The target was the bacterial flagellar basal body rod protein FlgB: MSLFDSTQLALETAMRGASMRQELLTNNLANINTPGYQRQDLDFHSALKSAQASGVDPTEVSFRPSTDPTRTVRADGSGLDADQESATLAKNTLEYQALVQVLGARNTIMQIAMGVR

The starting nanobody, numbered sequentially along its chain: QVQLVESGGGLVQPGGSLRLSCAASGFDSSTYTLLASGWFRQAPGQGLEAVAAIIEVIESTYYADSVKGRFTISRDNSKNTLYLQMNSLRAEDTAVYYCAALISDKRNRGKTYVYWGQGTLVTVSS

Predicted starting complex, target first:
Amino acid sequence: MSLFDSTQLALETAMRGASMRQELLTNNLANINTPGYQRQDLDFHSALKSAQASGVDPTEVSFRPSTDPTRTVRADGSGLDADQESATLAKNTLEYQALVQVLGARNTIMQIAMGVR
Amino acid sequence: QVQLVESGGGLVQPGGSLRLSCAASGFDSSTYTLLASGWFRQAPGQGLEAVAAIIEVIESTYYADSVKGRFTISRDNSKNTLYLQMNSLRAEDTAVYYCAALISDKRNRGKTYVYWGQGTLVTVSS
């Protein structure tokens, strides 16, 4: 089986995970001042690694958002840091862009491999 | 700037082991980001085959079915060196092995480049 097929499925799945995480991080910012709101996040890297190790079809990977009760917005405005959430969101955007670049490079390398003959 | 140099190839008997190394020079982590790296091989009269890869962006490794369970890819970032541990070698593993790296240049708005090594010959013969 081709390594190119395996990496494509993993990259597409990772992009889906990064997109889902983007939505969660955006919601954290939208609720930065909402008392009782619990911060959400998604560790799609661990989910992807676990699915790959188990041989799970990447299209069937289920990403499960998590909450952290210790990261709850309190009435005095403490609990979440808007600057920290914004930085995390920007980093997630850069990761998504890097995944697109890897997929593009994989396609280019595959074309070179087919043309070397 | 960035140069990749493979080493560790040679002649080995079936069932033997070899460890390939791919040392990167000119890689400055403040200037460049490593996105992915991998090993490719070309057997006599055959096309280029992807053997193993690390996709650094998602911190995951991948292998061709023909080498799963026998080969292990790894990287030592402190030495900027990519490795391929090849165990239980077979005659069909005979090939020139190339390393490759996908690198993003932070100074050039993230433009990416693929660098290839010169190749190292692995011969598995009884």

All structures and binding outcomes here were computed, not measured.

With V114→I in CDR3, the binder was expected to bind much more tightly. Valine had touched only the target's I109, whereas isoleucine also reached A105 and T108 on the same helix. The extra methyl group probably filled space along this largely nonpolar surface. The substitution was carried into the parent sequence, the best design so far, on which each new step was made.

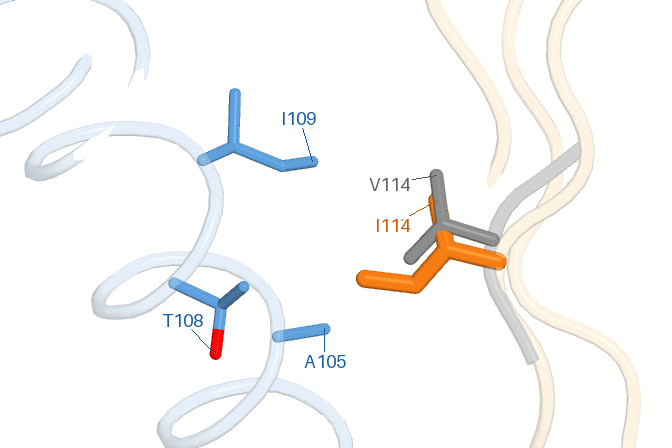
V114→I, with the old side chain in gray, the new one in orange and target residues A105, T108 and I109 in blue. Here and below, any dashes link polar atoms that lie close in one sampled model; a bond that most other predictions lack is treated as absent in the text.

When A53→K was introduced into CDR2 of the parent sequence, predicted binding declined sharply. Alanine had rested against the target's L3, and the lysine variant could not be placed reliably. A long, charged side chain may be hard to fit against that leucine, and A53 stayed.

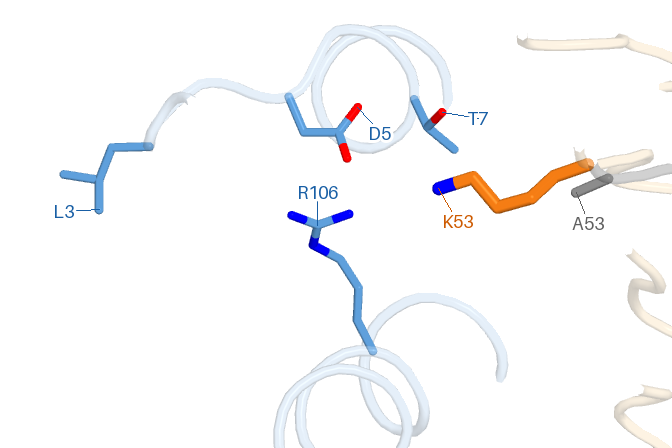
A53→K, shown with target residues L3, D5, T7 and R106.

Variant E59→Y, in CDR2, was modelled as a badly compromised binder and was dropped. Glutamate had formed a salt bridge with the target's K49, which a neutral tyrosine cannot do. Losing that charge pair is a plausible cause, though there was no dependable structure of the variant to check.

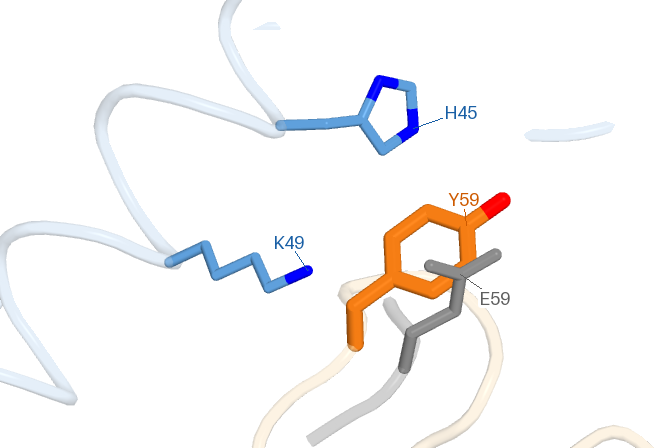
E59→Y, shown with target residues H45 and K49.

The computed result for A36→M in CDR1 was far weaker binding. Alanine had only grazed the target's V102, and with methionine the binding geometry became uncertain. A light contact need not mean there is room for a longer side chain. Alanine was retained.

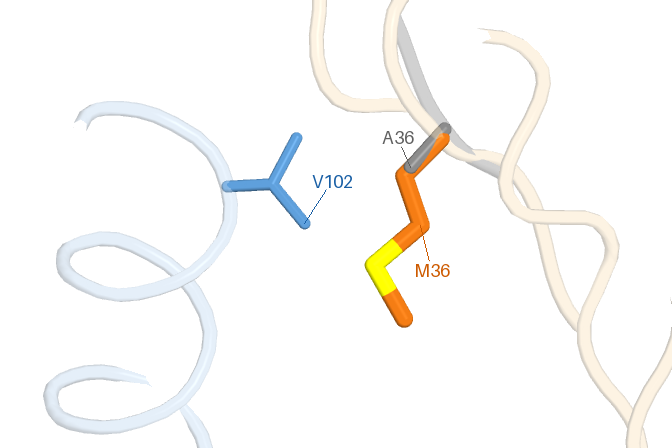
A36→M, shown with the target's V102.

The next step tried S60→Q in CDR2, and binding held about steady, per the model. Serine had scarcely reached the target's Q52, while glutamine lay against it and hydrogen-bonded to the backbone of the target's L48. The cost of ordering and desolvating a flexible polar group may have cancelled those gains, and the substitution was not kept.

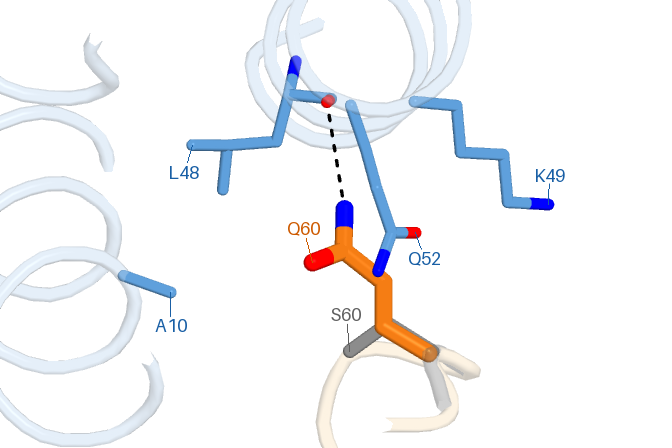
S60→Q, shown with target residues A10, L48, K49 and Q52.

With T112→A in CDR3, the nanobody was predicted to bind more tightly. Alanine preserved threonine's contact with the target's Q101 and added a hydrogen bond to it from the binder's backbone. Removing the branched side chain probably let the main chain settle closer. Elsewhere, binder L35 gained contact with target A98, binder I114 lost target I109, and binder D65 lost its hydrogen bond to the backbone of target M1. A112 joined I114 in the parent sequence.

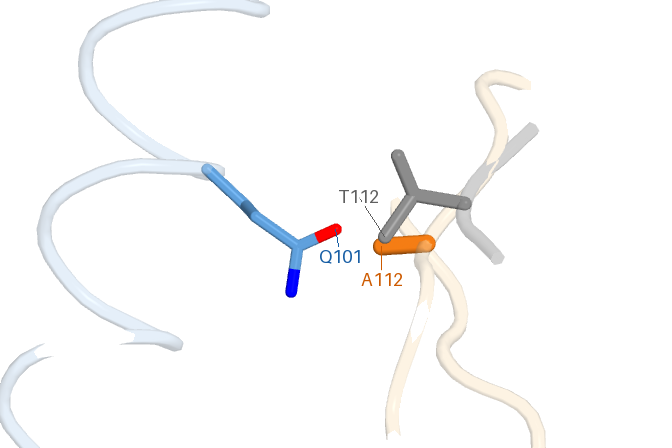
T112→A, shown with the target's Q101.

When Y62→R was introduced into CDR2, modelled binding declined. Tyrosine had covered the target's L3, S6, T7 and A10, and arginine kept all but A10. Binder I55 also lost target L11, although binder S60 gained a hydrogen bond to target Q52. A flat ring seemed to suit this helix better than a flexible, charged chain, and Y62 remained.

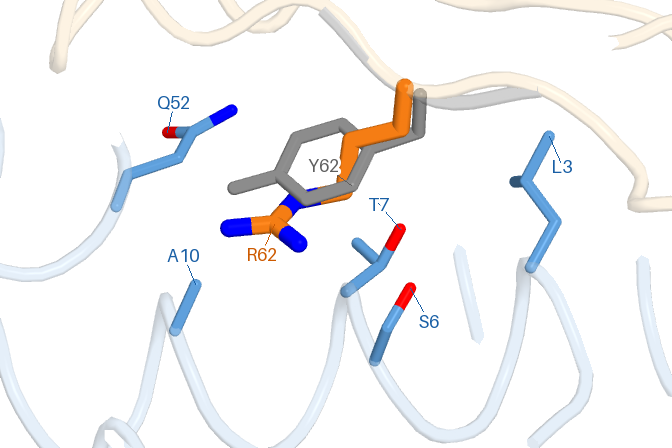
Y62→R, shown with target residues L3, S6, T7, A10 and Q52.

Variant I114→H behaved in the predictions as a much poorer binder. Isoleucine had contacted the target's A105 and T108, but histidine reached only A105. New contacts from binder V57 to target V102 and from binder S60 to target Q52 did not compensate. The polar ring was probably a poor match for this surface, and isoleucine stayed.

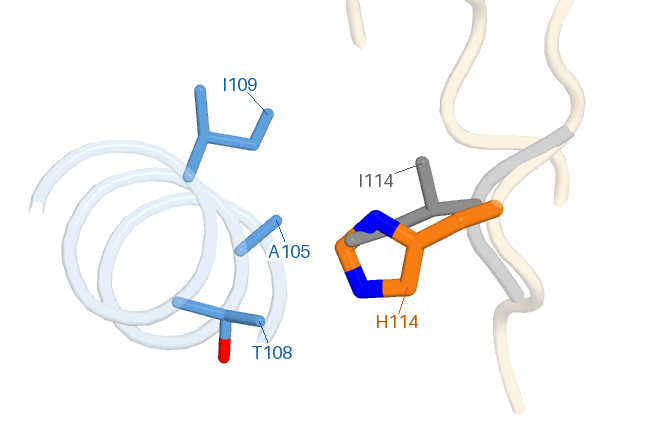
I114→H, shown with target residues A105, T108 and I109.

For I55→F in CDR2, the calculation gave far weaker binding. Isoleucine had nestled against the target's T7 and L11, and no trustworthy arrangement emerged with phenylalanine. Both side chains are hydrophobic, so size or shape was the likelier problem. The parent sequence was unchanged.

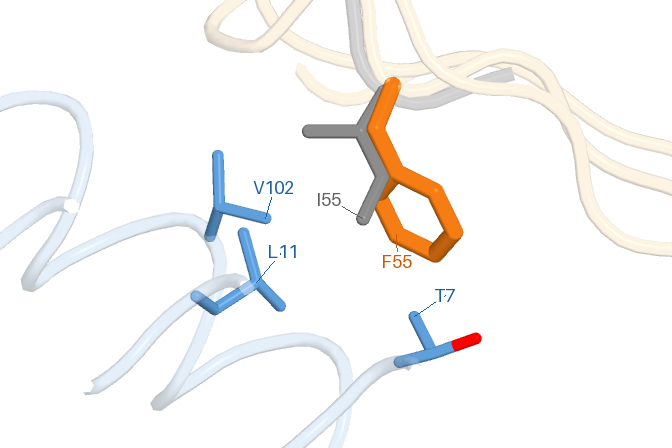
I55→F, shown with target residues T7, L11 and V102.

V57→F was tried in CDR2, and predicted binding dropped steeply. Valine had sat against the target's A98 and L99. Phenylalanine kept A98, traded L99 for E95 and made a backbone hydrogen bond to the target's H45. Binder S60, D65 and I114 gained contacts, while binder I58 lost target A10. The ring may have been too large for valine's nonpolar niche, and it was discarded.

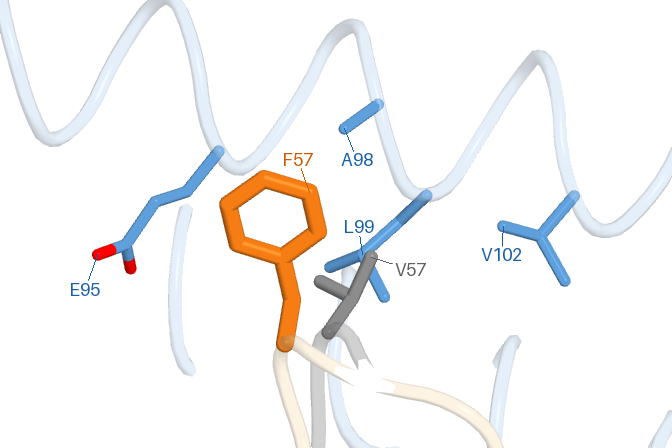
V57→F, shown with target residues E95, A98, L99 and V102.

With I114→W, the binder was expected to bind far less tightly. Isoleucine had fitted against the target's A105 and T108, whereas the tryptophan variant had no well-defined placement. Taken with valine and histidine, this suggested a site suited to an aliphatic side chain about the size of isoleucine, which was kept.

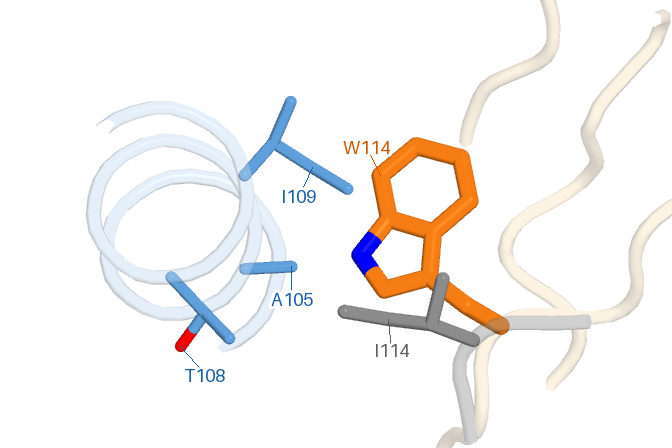
I114→W, shown with target residues A105, T108 and I109.

When Y62→F went into the parent sequence, computed binding held roughly steady. Phenylalanine covered the same target residues as tyrosine: L3, S6, T7 and A10. Elsewhere, binder S60 and I114 picked up target Q52 and I109 respectively, and binder I58 lost target A10. The ring thus appeared to matter more than the hydroxyl, and with no clear gain Y62 stayed.

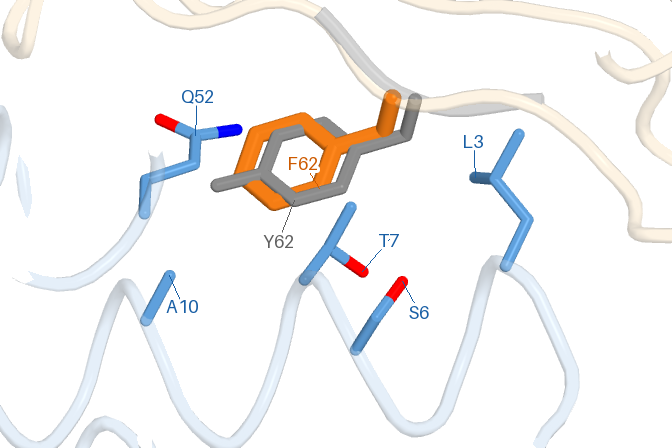
Y62→F, shown with target residues L3, S6, T7, A10 and Q52.

Variant A112→V came out of the modelling as a severely compromised binder and was set aside. Valine still touched the target's Q101 but lacked alanine's backbone hydrogen bond to it. Binder L35, A36 and I114 also lost target A98, V102 and A105, respectively. Valine and threonine both branch next to the backbone and both lacked that bond, suggesting that bulk here holds the loop off the helix.

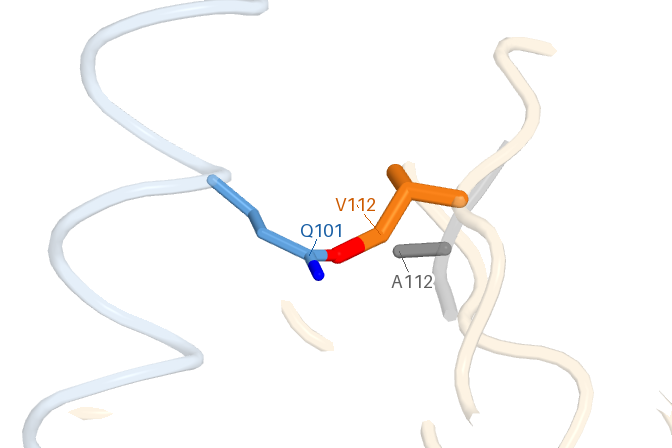
A112→V, shown with the target's Q101.

The computed outcome for V57→Y was much weaker binding. Valine had contacted the target's A98 and L99, but the tyrosine complex was too uncertain to interpret. The result echoed phenylalanine and pointed to limited room for an aromatic ring, so V57 remained.

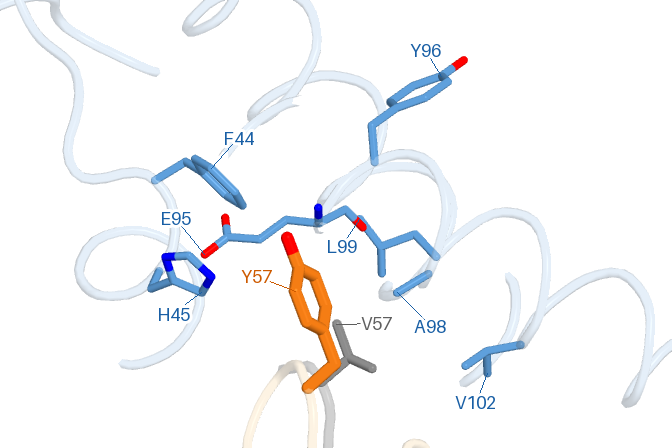
V57→Y, shown with target residues including H45, E95, A98, L99 and V102.

Another step tried I55→D, and binding fell sharply, per the model. No reliable structure showed what became of isoleucine's contacts with the target's T7 and L11. Aspartate would offer less nonpolar surface and put a charge beside a leucine, which is likely to be costly. Isoleucine was retained.

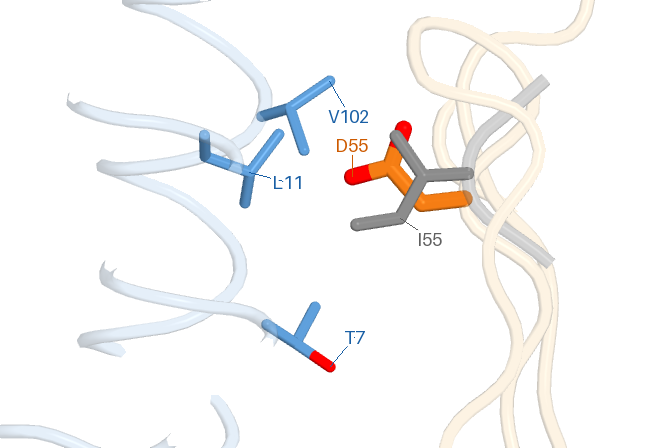
I55→D, shown with target residues T7, L11 and V102.

With L35→Y in CDR1, the binder was predicted to bind about as tightly as before. Leucine had touched the target's A98, and tyrosine extended to Q101 and V102 as well. The contacts did not explain why this wider reach brought no benefit. L35 stayed in the parent sequence.

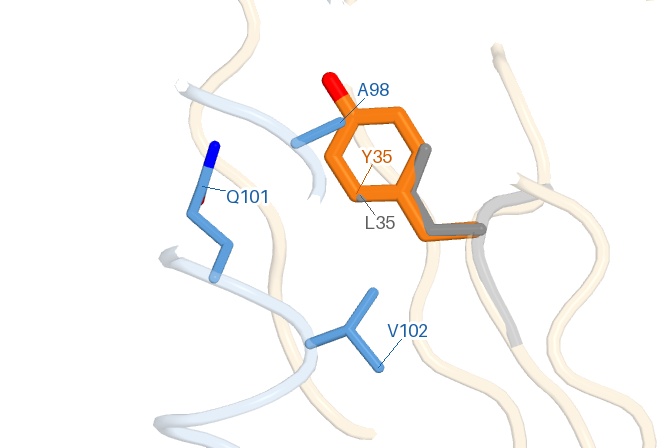
L35→Y, shown with target residues A98, Q101 and V102.

When S60→R was introduced, predicted binding declined. Where serine had only brushed the target's Q52, arginine lay against it and formed a hydrogen bond, but binder Y62 lost target A10. Since neutral glutamine had been tolerated, arginine's greater length or its positive charge near the target's K49 may have been responsible. The substitution was not kept.

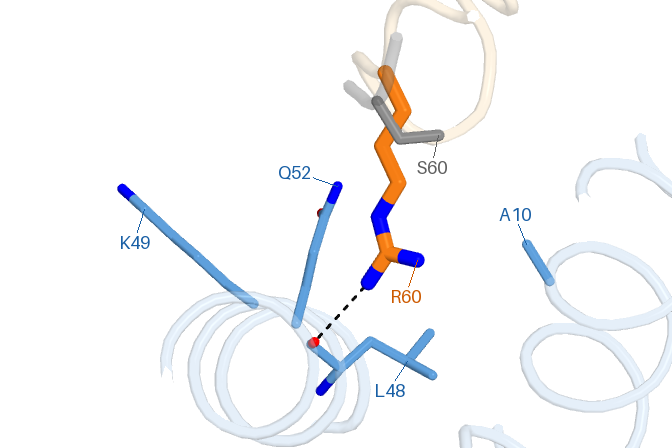
S60→R, shown with target residues A10, L48, K49 and Q52.

The best design overall carried V114→I and T112→A. It had a confidently modelled interface and was predicted to bind far better than the starting nanobody.

Its sequence was: QVQLVESGGGLVQPGGSLRLSCAASGFDSSTYTLLASGWFRQAPGQGLEAVAAIIEVIESTYYADSVKGRFTISRDNSKNTLYLQMNSLRAEDTAVYYCAALISDKRNRGKAYIYWGQGTLVTVSS

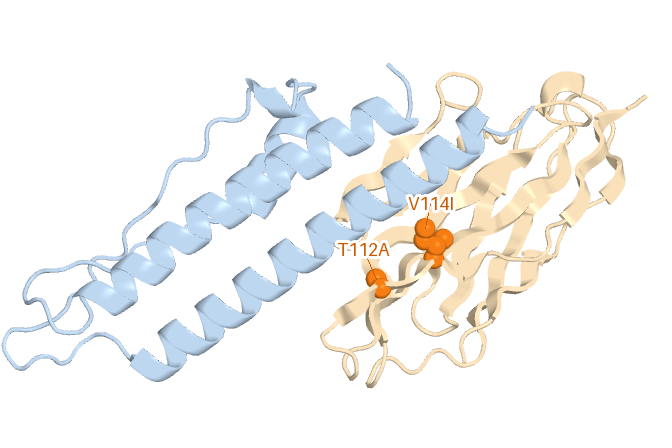
The whole final complex, with FlgB in pale blue, the binder in pale orange and the side chains from T112→A and V114→I as orange spheres.

For this mostly helical site on FlgB, the predictions favored closely fitted nonpolar side chains supported by a few polar contacts. In the binder's CDR3, that meant isoleucine at 114 against target A105 and T108, and a small alanine at 112, whose backbone joined that of G110 in hydrogen-bonding to target Q101. In CDR2, they favored aliphatic I55 against target T7 and L11, compact V57 against target A98 and L99, acidic E59 opposite target K49, and an aromatic ring at 62 along the target's first helix. Binder L102 and framework residues F40, L48, A50 and W116 supplied further nonpolar contacts but were never varied.

The predictions disfavored long side chains in place of the binder's A36 and A53, aromatic rings at 55, 57, 59 and 114, branching at 112, aspartate at 55, and arginine at 60 or 62. Tyrosine at 35 and glutamine at 60 were tolerated, but their added contacts did not improve predicted binding.